Reshaping an antibody against glycine cleavage system H protein

The most distinctive residue of this site is a lysine, set in a loop between two strands that carry glutamates. It belongs to the glycine cleavage system H protein from the Terrabacteria group, and the binder was an antibody Fv. Every structure here was computed, and every statement about binding is a prediction rather than a measurement.

Target sequence: MASAAGDSVRVGITEFAQDQLGDVVFVELPEVGKQVSAGDVFGEVESTKSVSELYAPLDGEVAAVNDAVVESPELINSDPYGEGWLIELKVADPATVEGLLDADAYQALTAG

Starting design: VH: EVQLVQSGPELKKPGASVKVSCKASGYTFTRGFLNWVRQAPGQGLEWMGWIIVANSKLTYADDFKGRFVFSLDTSVSTAYLQISSLKAEDTAVYYCERMMRGSNWGQGTLVTVSS VL: DIQVTQSPSSLSASVGDRVTITCITSTDVNNFLNWYQQKPGKVPKLLISGASKLQPGVPSRFSGSGSGTDFTLTISSLQPEDVATYYCLQIDDDPFTFGQGTKVEIK

Modelled complex:
């Protein structure tokens, strides 16, 4: 789900990635203000079956991080498109947000 | 160095209770989850369940729902397994295990239940 | 619950033999299967994670293969110190389930 409040979009984990994820036990998120390029690692998620890096879908600046999932990692499993969001990115090109409004979001890939 | 140090062996009578401890060191205790594994004498490994340290969310395998209780004391980086109403068939070695950032096992705690 | 059937339950082989142990799961567990070694009187030790990822310090004669429902642990050349019971564990879904174990001995 993307928020069009200015040039910001919320980043989360897709339903497909949920099937492979397991129960989330820990998440590491970046500091607000971090600059990322598409494909950069911005964080890490650990579950009962894997440890996975989180990749930025777009170029942008981290405008917000979801403290709720840091305190309650299970929200990533239970409400991935709502309260389970991870970061907000302020994007440089609003046109790229239009291409990403579909539910096909970014996978956490297992490194092993 | 990650270590899981378990409490010593216990000899109990049927109907008693026991609380096994598993003290963690060498990592941030609130990061991750712990498994409990049982091994009866001469038998294979049985997964009992896990507990997530950050929020105490837990799961028990079906055979361990009821008399078996996992708990935590984060102030001393320790996980606990309590078994109530002990039966002879509870005689086993009980292990705690840290998964996902390597694999670290406690040394095991033998609980013997005998009349 | 996901059933895990491990075979054989025991085997006896000579030093230098190739040893193969299999685990079959009742449902597709992708690659979420681990292999453990437990030497007599010792705590279990993780050998292989993710079906095929050899853990640090584990001799290269150990390898894992398979995905989905059929998994294999191979010891390419059995050594005396490999006398142990070997277990697979699926971690794809709760409850996690171990295979019943394979006892390996030297004849």
């Amino acid at each position: 789900m993307a928020s069009a409040a200015g040039d910001s979009v919320r980043v989360g984990i897709t339903e497909f990635a949920q099937d492979q994820l397991g129960d989330v036990v820990f998440v590491e998120l970046p500091e607000v203000g971090k600059q990322v390029s598409a494909g950069d690692v911005f964080g890490e998620v650990e579950s009962t079956k894997s440890v996975s890096e989180l990749y930025a879908p777009l170029d942008g600046e981290v405008a917000a991080v979801n403290d709720a999932v840091v305190e309650s990692p299970e929200l990533i499993n239970s409400d991935p498109y709502g309260e389970g969001w991870l970061i907000e990115l302020k994007v440089a090109d609003p046109a790229t947000v239009e291409g990403l409004l579909d539910a096909d979001a970014y996978q956490a890939l297992t490194a092993g | 160095e990650v270590q899981l140090v378990q409490s010593g062996p216990e000899l109990k009578k049927p109907g008693a209770s026991v609380k096994v401890s598993c003290k963690a060191s060498g990592y941030t205790f609130t990061r991750g989850f712990l498994n409990w594994v049982r091994q009866a004498p001469g038998q294979g490994l049985e997964w009992m369940g896990w507990i997530i340290v950050a929020n105490s969310k837990l799961t028990y395998a079906d055979d361990f729902k009821g008399r078996f209780v996992f708990s935590l004391d984060t102030s001393v980086s320790t996980a606990y397994l309590q078994i109530s109403s002990l039966k002879a068939e509870d005689t086993a070695v009980y292990y705690c295990e840290r998964m996902m950032r390597g694999s670290n096992w406690g040394q095991g705690t033998l609980v013997t239940v005998s009349s | 619950d996901i059933q895990v059937t491990q075979s054989p339950s025991s085997l006896s082989a000579s030093v230098g033999d190739r040893v193969t142990i299999t685990c079959i799961t009742s449902t597709d567990v992708n690659n979420f299967l681990n292999w453990y070694q437990q030497k007599p009187g010792k705590v279990p030790k993780l050998l292989i994670s993710g079906a095929s990822k050899l853990q640090p310090g584990v001799p290269s004669r150990f390898s894992g293969s398979g995905s989905g429902t059929d998994f294999t642990l191979t010891i390419s050349s059995l050594q005396p110190e490999d006398v142990a019971t070997y277990y697979c564990l699926q971690i794809d879904d709760d409850p996690f389930t171990f295979g019943q174990g394979t006892k390996v001995e030297i004849k």

Antibody residues carry H: or L: for the heavy or light chain, and target residues have no prefix. Numbering is sequential along each chain.

At the start, the light chain and H:Met100 surrounded that lysine, Lys49. The heavy chain also covered Val25, Phe26 and Thr48, and formed salt bridges with Asp23, Glu44 and Glu46.

The first trial combined H:R31K, H:I52H and L:N31D. H:Arg31 had packed on Phe26 and paired with Glu44, H:Ile52 had rested on Val25, and L:Asn31 had grazed Gly112. Of the starting design and this variant, the better predicted binder was the start, by far. The variant had no reliable pose, so contacts could not single out a cause.

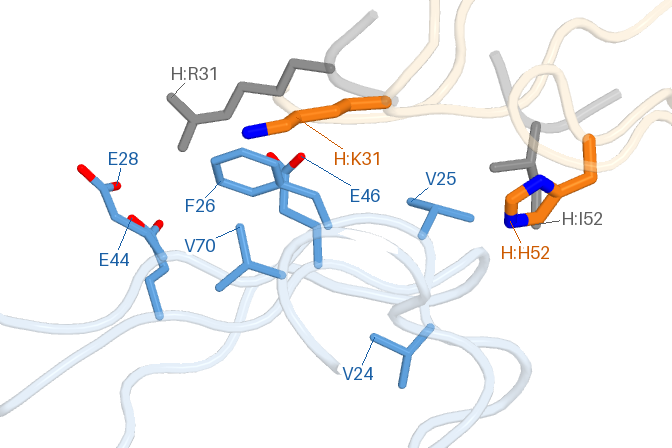
H:R31K and H:I52H near Val25, Phe26 and Glu44, with old side chains gray, new ones orange and target residues blue. Dashes in these pictures mark polar contacts in a single prediction; the description keeps to bonds found in a majority of the models.

The next trial made H:I52R alone, again at the Val25 contact. Put simply, it was predicted to make the antibody stick much less tightly. No dependable pose emerged. A long, charged side chain is probably a poor substitute for a compact hydrophobic one against valine.

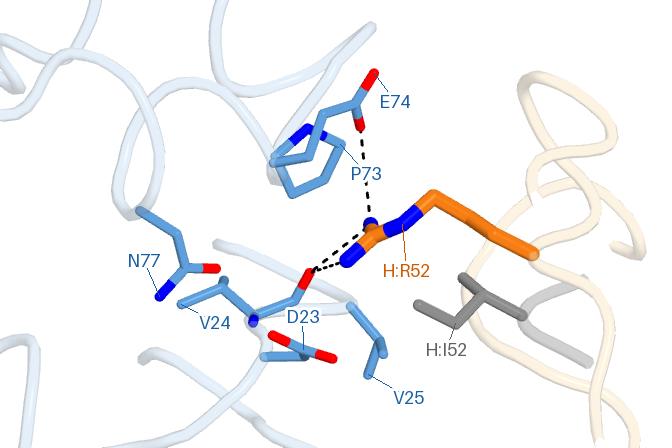
H:I52R with Asp23, Val25 and Glu74.

L:N30V and L:I91L replaced an asparagine hydrogen-bonded to Gln20 and an isoleucine packed on Lys49. For predicted binding, the pair was inconsequential, and it was not kept. The valine made no steady contact and the leucine only brushed Thr48 and Lys49, suggesting that neither original contact contributed much.

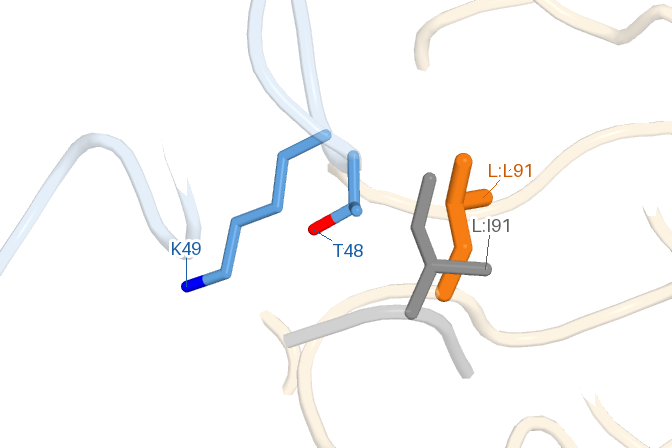
L:I91L with Thr48 and Lys49.

L:D92H replaced an aspartate that held Lys49 through a salt bridge and a backbone hydrogen bond. Neither this variant nor the start was clearly the better predicted binder, so the start stayed. Histidine kept only the backbone bond. The salt bridge seemed dispensable, perhaps because water competes well for such charges.

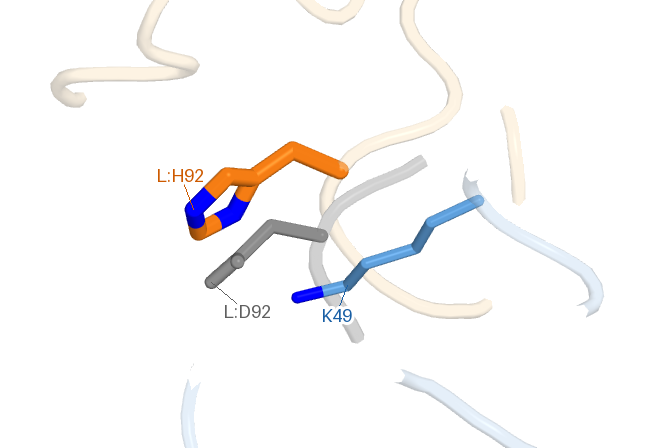
L:D92H with Lys49.

H:G32F, H:I52Y and H:N55R came together. The glycine had barely reached Val25 and Glu46, the isoleucine lay on Val25, and the asparagine hydrogen-bonded to Glu74. The variant was expected to stick far less tightly, and it had no trustworthy pose. Each replacement added bulk, so crowding is plausible, though none can be blamed individually.

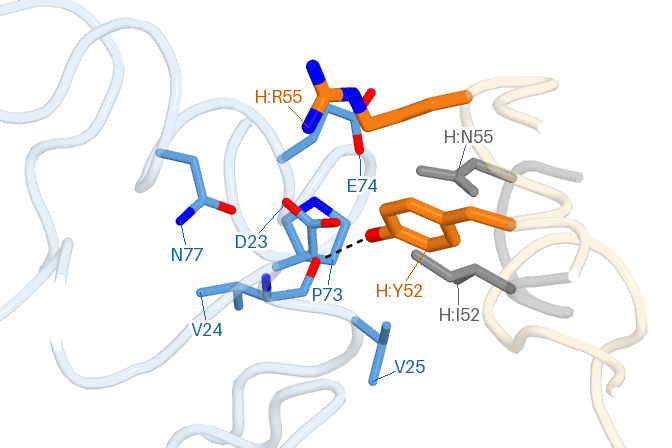
H:I52Y and H:N55R near Val25, Pro73 and Glu74.

H:I52F, H:N55M and L:I91W then altered the contacts with Val25, Glu74 and Lys49, respectively. For computed binding, the set was very harmful. Again the pose was uncertain. Like the other variants that lost their pose, this one put a ring or a long side chain at H:52, hinting at limited room there.

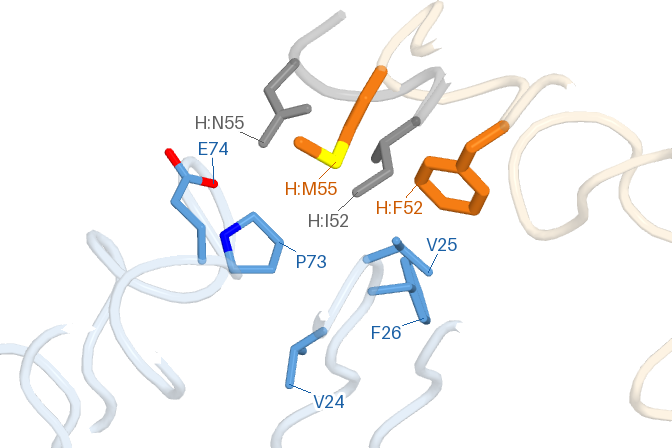
H:I52F and H:N55M near Val25, Pro73 and Glu74.

H:M100R, L:F32E and L:I91R put charges in place of hydrophobic residues that all packed on Lys49, with the methionine also touching Glu46, Ser50 and Val51. The start remained the better predicted binder. The pose shifted: H:Arg100 paired with Glu28, Glu44 and Glu46, L:Glu32 lay against Ser50, and L:Arg91 bonded to the backbone from Ser47 to Lys49. Meanwhile, the salt bridges from H:Arg101 to Glu46 and from L:Asp92 to Lys49 disappeared. The new polar contacts apparently did not repay the lost packing and pairing.

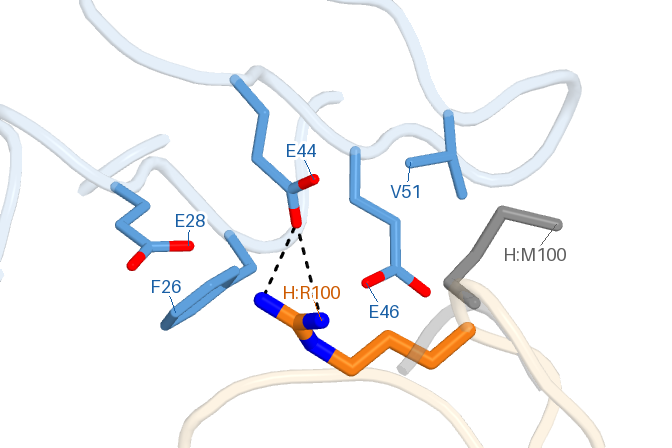
H:M100R near Glu28, Glu44 and Glu46, with the old binder laid onto the new pose.

L:I91Y changed only the isoleucine against Lys49. It was predicted to make the antibody stick more tightly, and the variant became the best design so far. Tyrosine still packed on Lys49, and elsewhere H:Arg31 gained a salt bridge with Glu28. An aromatic face may suit lysine's long carbon chain and charged tip better than isoleucine or leucine does.

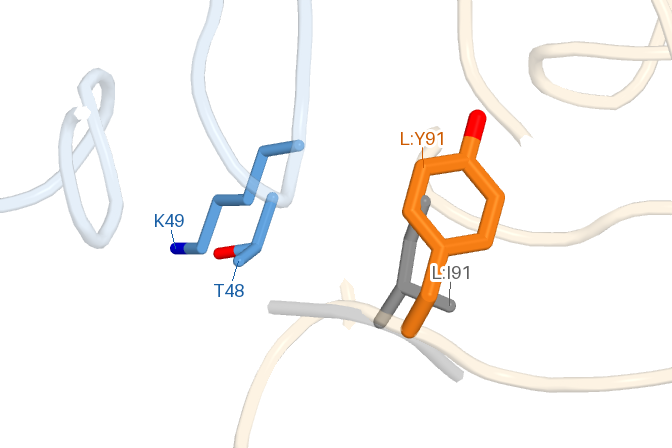
L:I91Y with Thr48 and Lys49.

On that background, H:A54M and L:F32W enlarged residues touching Pro73 and Lys49, respectively. For modelled binding, this was harmful, and both were dropped. The old contacts survived and methionine also reached Glu71, but H:Lys57 lost its salt bridge with Asp23. The extra bulk may have nudged the antibody out of position.

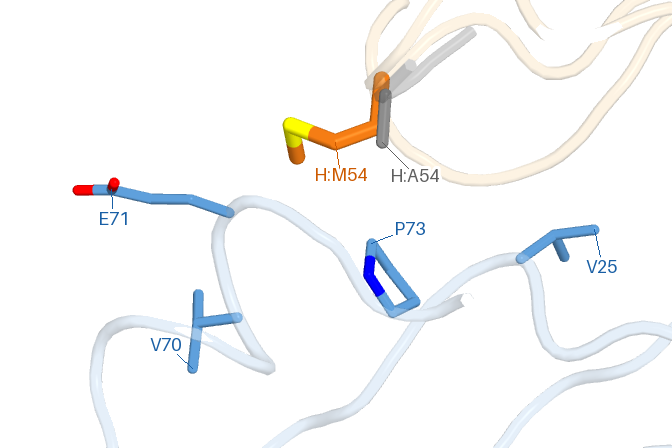
H:A54M with Glu71 and Pro73.

H:R31H and H:L58T replaced the arginine that now touched Phe26 and Glu28, and a leucine with no steady target contact. The variant was the better predicted binder and became the best design so far. Histidine kept the Phe26 packing without the salt bridge, while threonine made no lasting contact. A small ring may suit Phe26, but the contacts do not explain the gain or show which replacement supplied it.

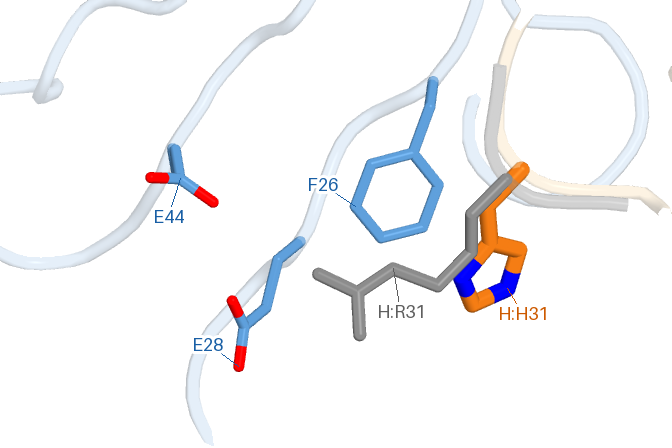
H:R31H with Phe26, Glu28 and Glu44.

H:H31F and H:R101K followed. The histidine had lain on Phe26, while the arginine had paired with Glu44 and Glu46 and packed on Val51. The variant was expected to stick much less tightly and was set aside. Phenylalanine still met Phe26, and lysine kept Glu44 and Val51 but lost Glu46. Packing of H:Trp50 on Asp23, H:Asn55 on Glu74 and H:Met100 on Thr48 also vanished. Lysine's single amino group probably cannot span both glutamates as arginine's broad guanidinium does.

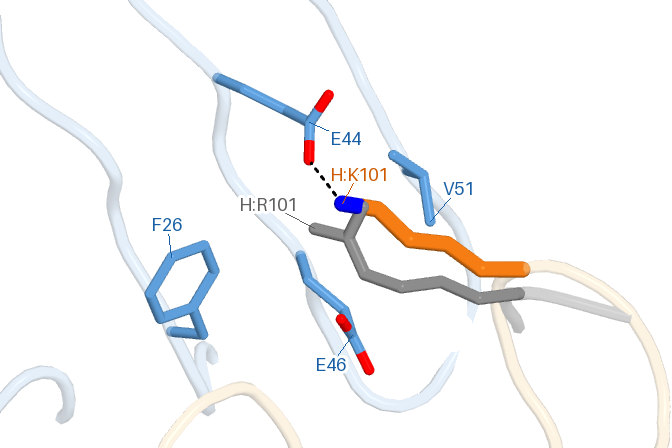
H:R101K with Glu44, Glu46 and Val51.

H:G32S, H:A54I and H:M100H were tried together. The glycine had grazed Val25, Phe26 and Glu46, the alanine had touched Pro73, and the methionine had packed on Glu46 and Thr48 through Ser50. For predicted binding, the set was beneficial, and it was carried forward. Serine brushed Val25 and isoleucine stayed on Pro73. Histidine packed on Thr48 through Ser50 and hydrogen-bonded to the backbone of Thr48 and Lys49, although L:Asp94 came close to the like-charged Asp23. Satisfying the loop's backbone while retaining packing is an attractive explanation, but histidine was not tested alone.

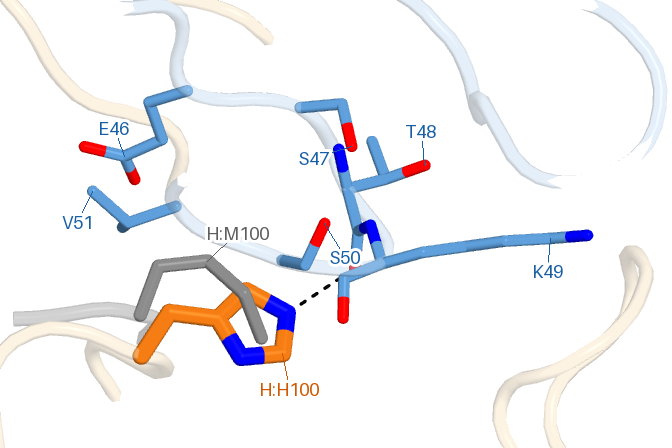
H:M100H with Thr48, Lys49 and Ser50.

L:N30Q lengthened a residue that by now scarcely reached Gln20. Between the variant and the best design so far, the prediction favored neither, and asparagine stayed. Glutamine restored a hydrogen bond to Gln20. As with the earlier valine, this bond seemed to matter little.

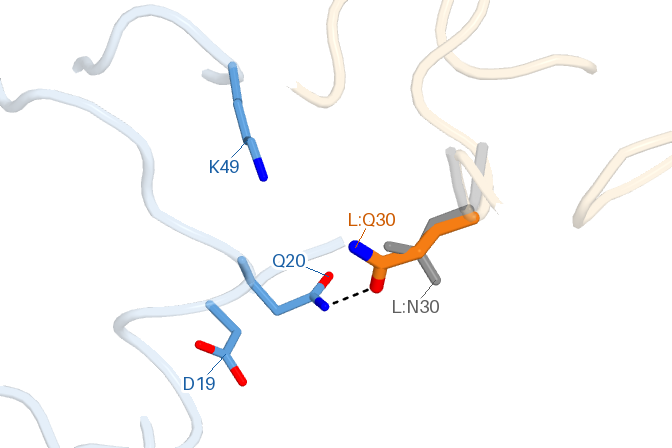
L:N30Q with Asp19, Gln20 and Lys49.

H:I52L, H:R101N and L:F32I changed the residues facing Val25, the Glu44 and Glu46 pair, and Lys49, respectively. This variant was predicted to stick far less tightly and was discarded. Leucine and isoleucine preserved their contacts, but asparagine only grazed Glu46 and Val51. H:His100 gained a bond to the Ser47 backbone and packing on Val51, while losing its Lys49 backbone bond and Ser50 packing. The missing salt bridges are the likeliest cause, though the other replacements may have contributed.

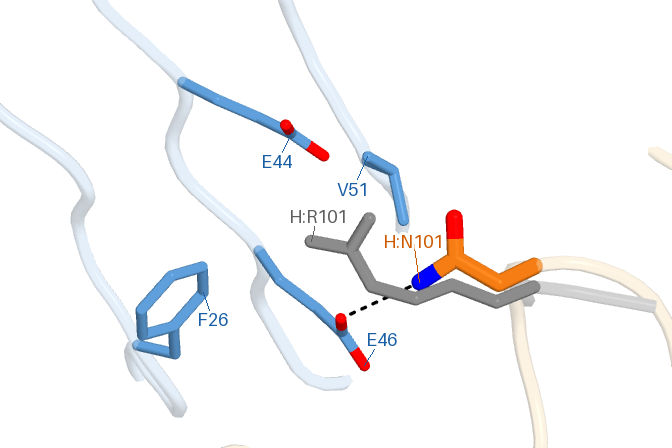
H:R101N with Glu44, Glu46 and Val51.

H:R101M and L:D92Y replaced the salt-bridge partners of those glutamates and of Lys49. For computed binding, the pair was harmful and was not kept. Methionine retained only Val51, and tyrosine only the backbone bond to Lys49. Because L:D92H had been tolerated, suspicion falls mainly on losing the arginine.

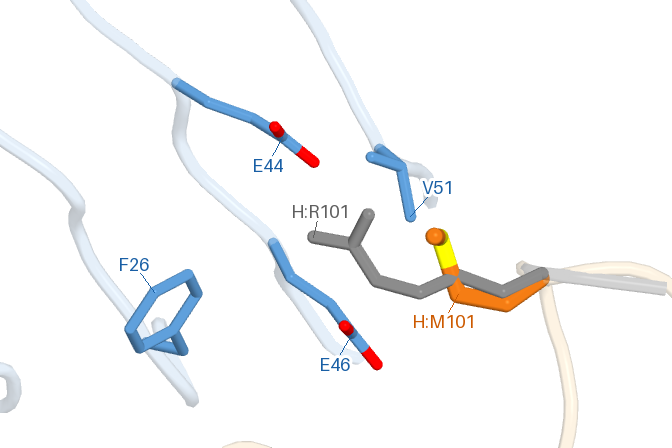
H:R101M with Glu44, Glu46 and Val51.

The best design overall carried L:I91Y, H:R31H, H:L58T, H:G32S, H:A54I and H:M100H. It had a confidently modelled interface and was predicted to bind far better than the start.

Final design: VH: EVQLVQSGPELKKPGASVKVSCKASGYTFTHSFLNWVRQAPGQGLEWMGWIIVINSKTTYADDFKGRFVFSLDTSVSTAYLQISSLKAEDTAVYYCERMHRGSNWGQGTLVTVSS VL: DIQVTQSPSSLSASVGDRVTITCITSTDVNNFLNWYQQKPGKVPKLLISGASKLQPGVPSRFSGSGSGTDFTLTISSLQPEDVATYYCLQYDDDPFTFGQGTKVEIK

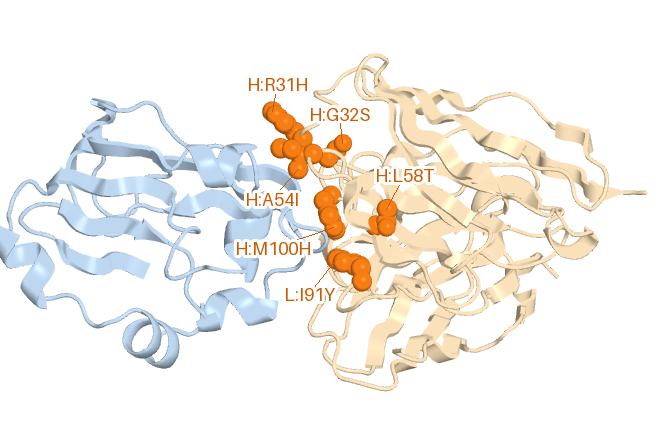
The final complex, with the target pale blue, the binder pale orange and side chains that differ from the start as orange spheres.

The predictions favor a binder that flanks Lys49 with aromatic rings, tyrosine at L:91 and phenylalanine at L:32, and reaches both Glu44 and Glu46 with arginine at H:101. They favor isoleucine at H:52 against Val25, and the best design retained H:Phe33 and H:Trp50 over Thr48. Histidine at H:100 for the loop backbone, histidine at H:31 for Phe26 and isoleucine at H:54 for Pro73 were favored too, though only in combinations. The Gln20 hydrogen bond and the Lys49 salt bridge appeared optional. The predictions argue against bulk or charge at H:52, against giving up H:Arg101, and against exchanging the hydrophobic packing around Lys49 for a cluster of charges.